User: A loop valine sits amid the contacts between this nanobody and its target, a Type II secretion system protein from Campylobacterota.

Target: MHRQAILTQLGYSVSENTIAQLERVIANTVGFEHIEKHLITLHDALKPLHSFVALSSNKDYFKIKNEAHGDELIDEVNAIIAKWAEKYKVTLEKVPNKHTYYVIAYK

Starting nanobody: QLQLVESGGGLVQAGGSLRLSCTASGSTNAPGWFRQGPGKEREFVAVIGGDGSTTYYVDSVKGRFTISRDNAKNTLYLQMNSLKSEDTAVYYCAANRIEHDRWHAYWGKGTRVTVSS

In silico complex, binder last:
Amino acid sequence: MHRQAILTQLGYSVSENTIAQLERVIANTVGFEHIEKHLITLHDALKPLHSFVALSSNKDYFKIKNEAHGDELIDEVNAIIAKWAEKYKVTLEKVPNKHTYYVIAYK
Amino acid sequence: QLQLVESGGGLVQAGGSLRLSCTASGSTNAPGWFRQGPGKEREFVAVIGGDGSTTYYVDSVKGRFTISRDNAKNTLYLQMNSLKSEDTAVYYCAANRIEHDRWHAYWGKGTRVTVSS
Repeated sequence: MHRQAILTQLGYSVSENTIAQLERVIANTVGFEHIEKHLITLHDALKPLHSFVALSSNKDYFKIKNEAHGDELIDEVNAIIAKWAEKYKVTLEKVPNKHTYYVIAYK
Repeated sequence: QLQLVESGGGLVQAGGSLRLSCTASGSTNAPGWFRQGPGKEREFVAVIGGDGSTTYYVDSVKGRFTISRDNAKNTLYLQMNSLKSEDTAVYYCAANRIEHDRWHAYWGKGTRVTVSS
């Protein structure tokens, strides 16, 4: 039930495959219990800015994807993500040459 | 209950090397290493994904530290080369586990690394 709620809140269909993907991603993300609600809140806050949180199946981490339109808004969304990570003690890894961040761990 | 046991810490001169090990009880693999230096908060060091090949490191250790896993031994490793005094810390391994649809973080007791100049 809780896993289903996370998937639904992130815009995924609930299936055996998406549940298994979510479990692998969470298993890789140390301290996820301290990140979970803040990540969902970030996802909702980013949607109006064409940006979102997703599951990365090929790396098995959460991604934060900045797909804002225009350089100024891209910079603003990158700043939002950086301040969010610092506030909630989340370690991010930025994908080289992309405005995409992997969510690695709490602290 | 999941237990994580670190080993391999010790006293080493700057420029030296150490290899840390973390053995997990049960079938759960520990995905990462963290450290806490004197008077500092615990910080991320390195993680390895479930595929055994996807790795991420804190910038200060890139090129010097290598995380790896031996699935047959259920053991996580951290090879630390070119050690510096700022690497002095207690090193912890950590994992998540799902129990009754909730996530719980599990930490080892740590292994102390002291780098002398």

How should I read the mutants?

Model: The structures and the effect of each substitution are inferred by computation, not measured. That valine is target Val30, and numbering runs sequentially along each chain, without an antibody scheme. Each mutant is made from the current lead and compared with it.

User: Summarise the binding consequence of Pro31Met.

Model: Enhanced binding is predicted, making this mutant the current lead. Pro31 rests against target Asn28 and Val30, whereas methionine only grazes Val30. Binder Ala30 gains a backbone hydrogen bond with target Ala27 and contact with Asn28, while binder Gly50 loses its bond to Asn28. Removing the rigid proline may let the neighbouring backbone settle against the target.

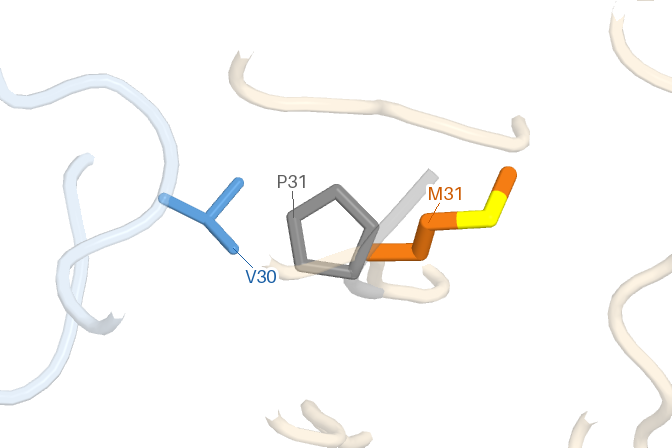
Pro31Met beside target Val30, with the old side chain gray, the new one orange and the target blue. These views use one predicted model apiece and draw its polar contacts as dashes; only those that persist from model to model count as bonds in the text.

User: Does Asn96Ile compromise binding relative to the current lead?

Model: Yes, severely, according to the prediction. Asn96 hydrogen-bonds to the backbone of target Ile26, Thr29 and Gly31 and lies against Val30. The mutant has no reliable placement, probably because isoleucine's hydrocarbon side chain cannot supply those bonds.

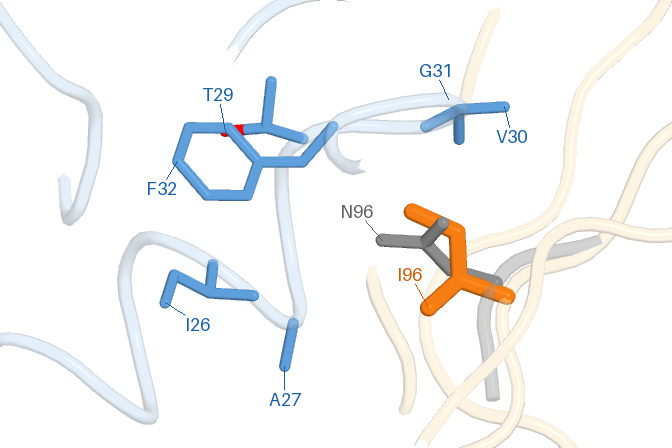
Asn96Ile with target Ile26, Thr29, Val30 and Gly31.

User: Assuming Trp103Arg with Ala105Arg were built, would it beat the current lead?

Model: Probably not; it is expected to fall far short. Trp103 touches target Ile26, and the backbone of binder Ala105 bonds to target Glu33. No convincing complex emerges with the two arginines, and this pair alone cannot apportion the blame.

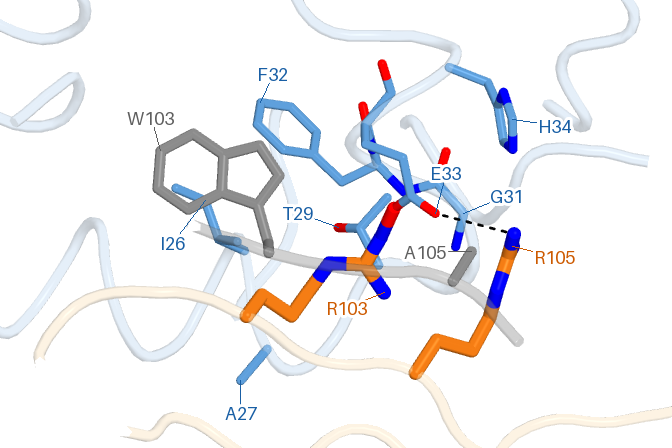
Trp103Arg and Ala105Arg with target Ile26, Phe32 and Glu33.

User: I only have budget for mutants that improve binding. Does Tyr56Ile qualify?

Model: It doesn't; predicted binding goes down. Tyr56 lies against Glu93 and Ile104 on the target's strands. Isoleucine keeps these and adds Lys59, Tyr61 and Tyr102, but binder Ala30 loses its backbone bond, binder Phe34 leaves target Lys107, and binder Glu41 loses a salt bridge to target Lys89. The smaller side chain may shift the nanobody at the expense of distant contacts.

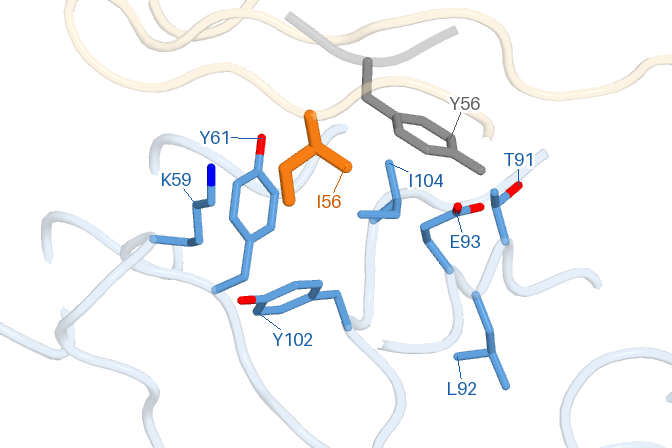
Tyr56Ile with target Lys59, Tyr61, Glu93, Tyr102 and Ile104.

User: Summarise the effect of Ala30Glu with His104Phe.

Model: Greatly reduced binding is predicted. Binder Ala30 sits against target Ala27 and Asn28, while His104 only brushes target Glu33. The mutant cannot be placed with confidence, and either substitution could be responsible.

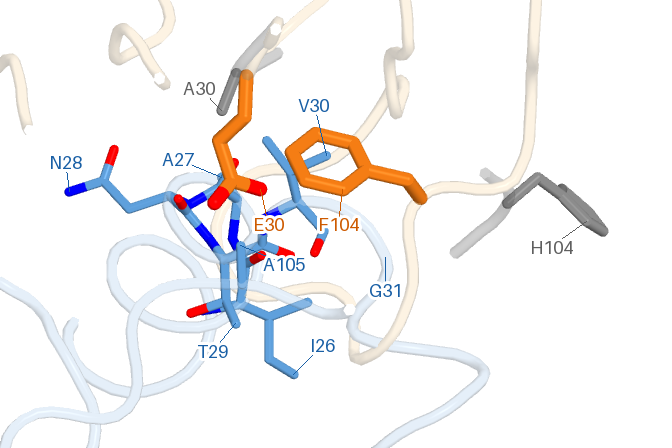
Ala30Glu and His104Phe with target Ala27, Asn28 and Val30.

User: Does Ala105Arg alone compromise binding?

Model: Yes, modelled binding drops sharply, even with Trp103 intact. Binder Ala105 bonds to target Glu33 through its backbone, and such a close approach may leave no room for arginine. That is an inference, since the mutant's position is uncertain.

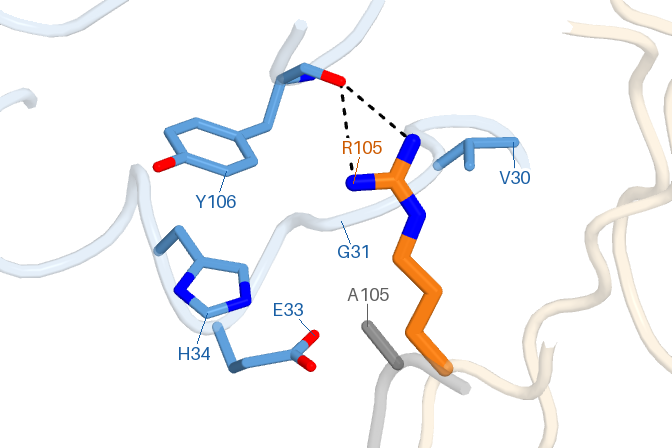
Ala105Arg with target Gly31, Glu33 and His34.

User: If Val47Tyr with His100Leu were built, would it beat the current lead?

Model: Probably not; it is predicted to bind far worse. Val47 lightly touches target Asn28, Val30, Tyr61 and Ile104, while His100 has no lasting contact. No dependable complex results. Crowding by tyrosine is plausible, though the substitutions aren't separated here.

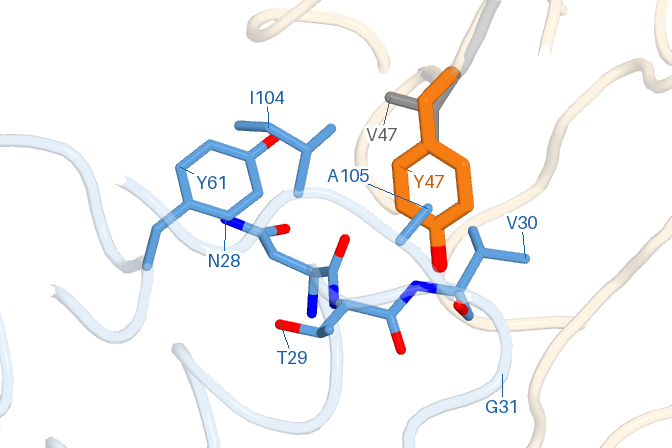
Val47Tyr with target Asn28, Val30, Tyr61 and Ile104.

User: My budget covers only improvements. Does Ala30Phe qualify?

Model: It doesn't; computed binding falls steeply, with no credible bound arrangement. Alanine fits against target Asn28 while bonding backbone to backbone with Ala27, and an aromatic ring probably prevents that approach.

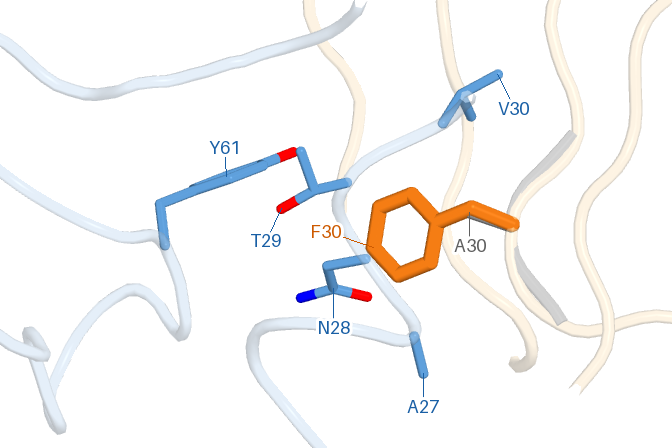
Ala30Phe with target Ala27, Asn28 and Tyr61.

User: Summarise what Gly50Phe with Ala105Arg does to binding.

Model: Much weaker binding is expected. Gly50 skims target Asn28 and binder Ala105 bonds to target Glu33, but their replacements have no trustworthy contacts. Ala105Arg is very damaging alone, so this says little about Gly50Phe.

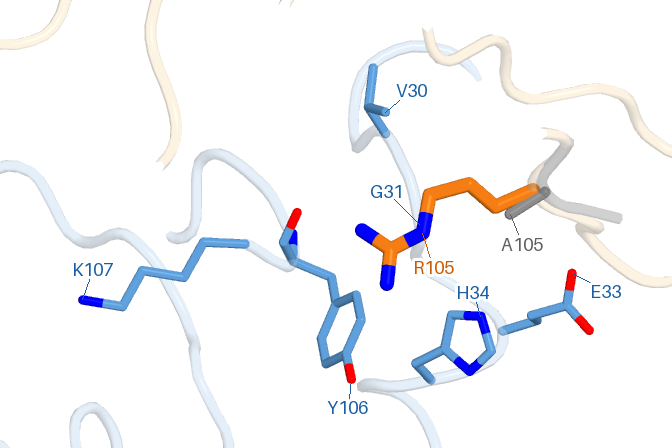
Ala105Arg with target Val30, Gly31, Glu33 and Tyr106.

User: Does Ala30Glu by itself compromise binding?

Model: Yes, heavily, in the prediction. Alanine's snug fit against target Ala27 and Asn28 gives way to an uncertain complex. Since glutamate and phenylalanine fare alike, size is a likelier cause than charge. The earlier pairing therefore tells us little about His104Phe.

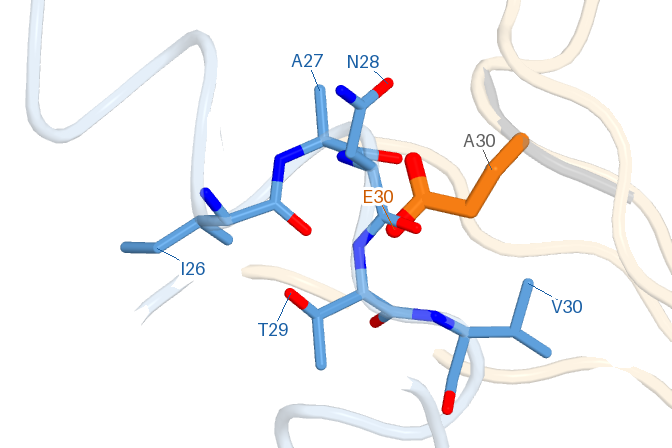
Ala30Glu with target Ala27, Asn28 and Thr29.

User: Would Met31Leu with Asp101Gln, once built, outdo the current lead?

Model: Probably not; it is predicted to fall short. Leucine loses methionine's light touch on target Val30, and glutamine loses aspartate's salt bridge to target Arg3, although binder His104 gains a hydrogen bond to target Glu33. The missing charge pair is a reasonable suspect, but neither substitution is isolated.

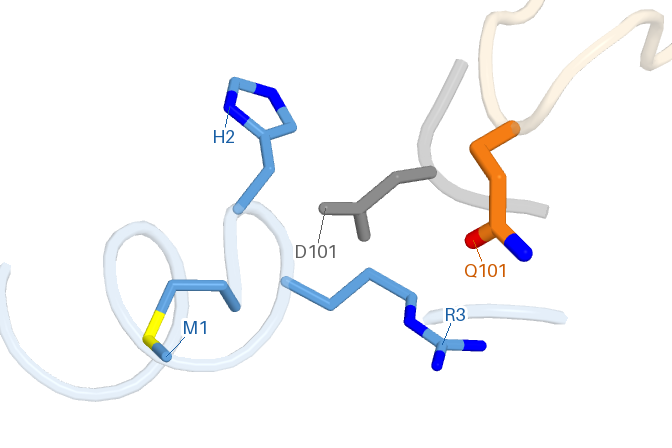
Asp101Gln with target Met1, His2 and Arg3.

User: I can only fund improved binding. Does Ala30Tyr with Asn96Ile qualify?

Model: It doesn't; expected binding goes far down. Binder Ala30 and Asn96 both hold the target backbone between Ile26 and Gly31, and the mutant finds no reliable fit. Asn96Ile suffices for such a loss, so tyrosine's share is unknown.

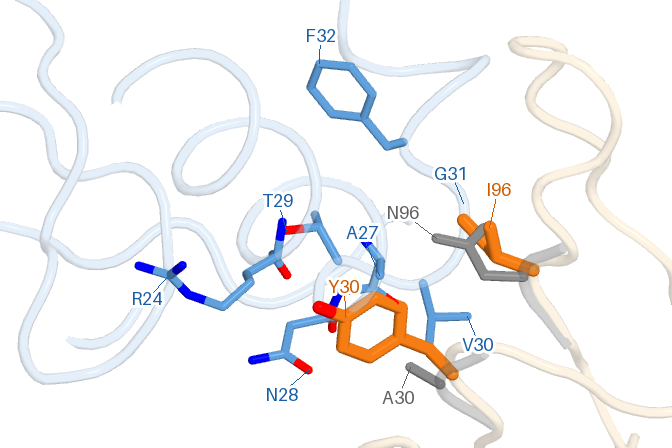
Ala30Tyr and Asn96Ile with target Ala27, Asn28, Val30 and Gly31.

User: Summarise the binding consequence of His100Asp.

Model: Enhanced binding is predicted, and it joins Pro31Met in the current lead. His100 has no stable partner, whereas Asp100 hydrogen-bonds through its backbone to target Arg3. A negative charge may suit that arginine's surroundings, but a backbone contact could equally reflect a change in loop shape.

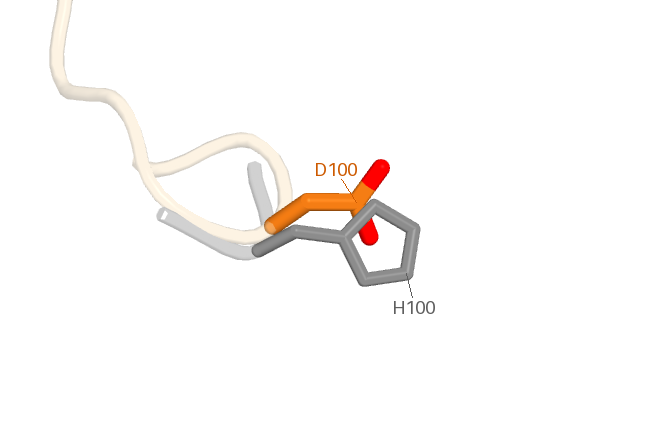
His100Asp, with no target residue close enough to be drawn.

User: Does Asp101Tyr compromise binding relative to that lead?

Model: Yes, predicted binding is weaker. Asp101's backbone bonds to target His2, while tyrosine's bonds to Arg3. Binder Trp103 gains contacts with target Glu23 and Ala27, but binder Asn29 and Ile98 lose their hold on the helix around Ala27. As with glutamine, removing the negative charge near Arg3 may contribute.

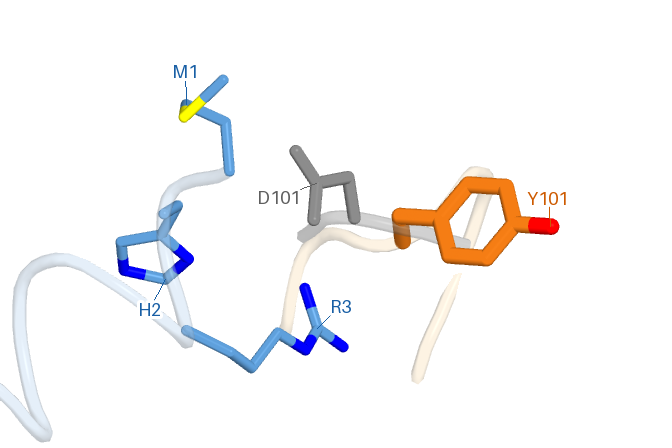
Asp101Tyr with target Met1, His2 and Arg3.

User: Assuming Val47Leu were built, would it beat the current lead?

Model: Probably not; modelled binding is far poorer. Valine just reaches target Val30, Tyr61 and Ile104, and the leucine mutant has no dependable placement. Such light contacts don't explain so large a loss, though limited space would also fit the tyrosine result at this position.

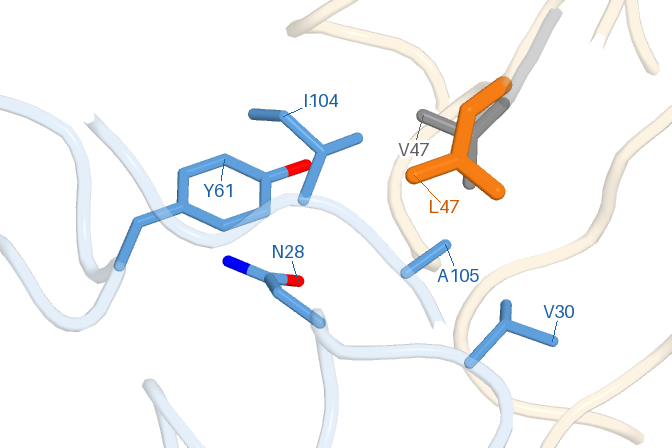
Val47Leu with target Val30, Tyr61 and Ile104.

User: With a budget only for better binding, does Asp100Gly with Ala105Thr qualify?

Model: It qualifies; predicted binding goes up, and both substitutions are kept. Gly100 retains the backbone bond to target Arg3, so that bond needs no aspartate. Thr105 keeps alanine's backbone bond to target Glu33, adds side-chain hydrogen bonds to Glu33 and the Gly31 backbone, and nestles against Gly31. Binder Asn96 gives up its own bond to Gly31. Threonine's compact, hydroxyl-bearing side chain seems well suited here, but neither substitution can take sole credit.

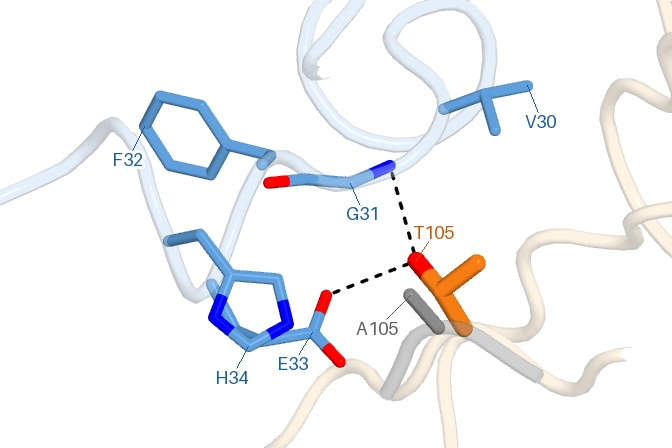
Ala105Thr with target Gly31, Phe32 and Glu33.

User: Which design is best overall?

Model: The one carrying Pro31Met, His100Gly and Ala105Thr, which is predicted to bind far better than the start.

Its sequence: QLQLVESGGGLVQAGGSLRLSCTASGSTNAMGWFRQGPGKEREFVAVIGGDGSTTYYVDSVKGRFTISRDNAKNTLYLQMNSLKSEDTAVYYCAANRIEGDRWHTYWGKGTRVTVSS

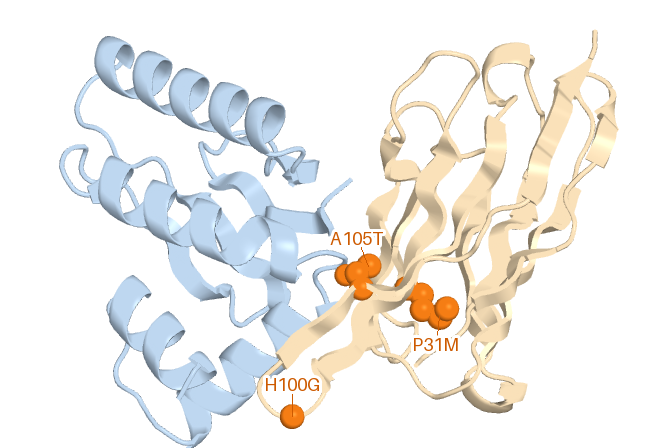
The whole complex, with the target pale blue, the binder pale orange and Pro31Met, His100Gly and Ala105Thr as orange spheres.

User: What does this target want from a binder?

Model: The predictions favor a close, hydrogen-bonded fit along target Ile26 to Glu33. On the binder, that means a small alanine at 30, methionine over proline at 31, and asparagine's amide at 96. Threonine at 105 is favored together with glycine at 100.

Around that core, binder Asp101 pairs with target Arg3, and binder Trp103 lies across the helices and bonds to target Glu36. The binder's aromatic Phe44 and Tyr56 cover the strands around target Ile104, and its Phe34 meets target Val30, although neither phenylalanine is varied here.

The predictions disfavor larger residues at binder position 30, leucine at 47, isoleucine at 56 or 96, arginine at 105, and probably loss of the negative charge at 101.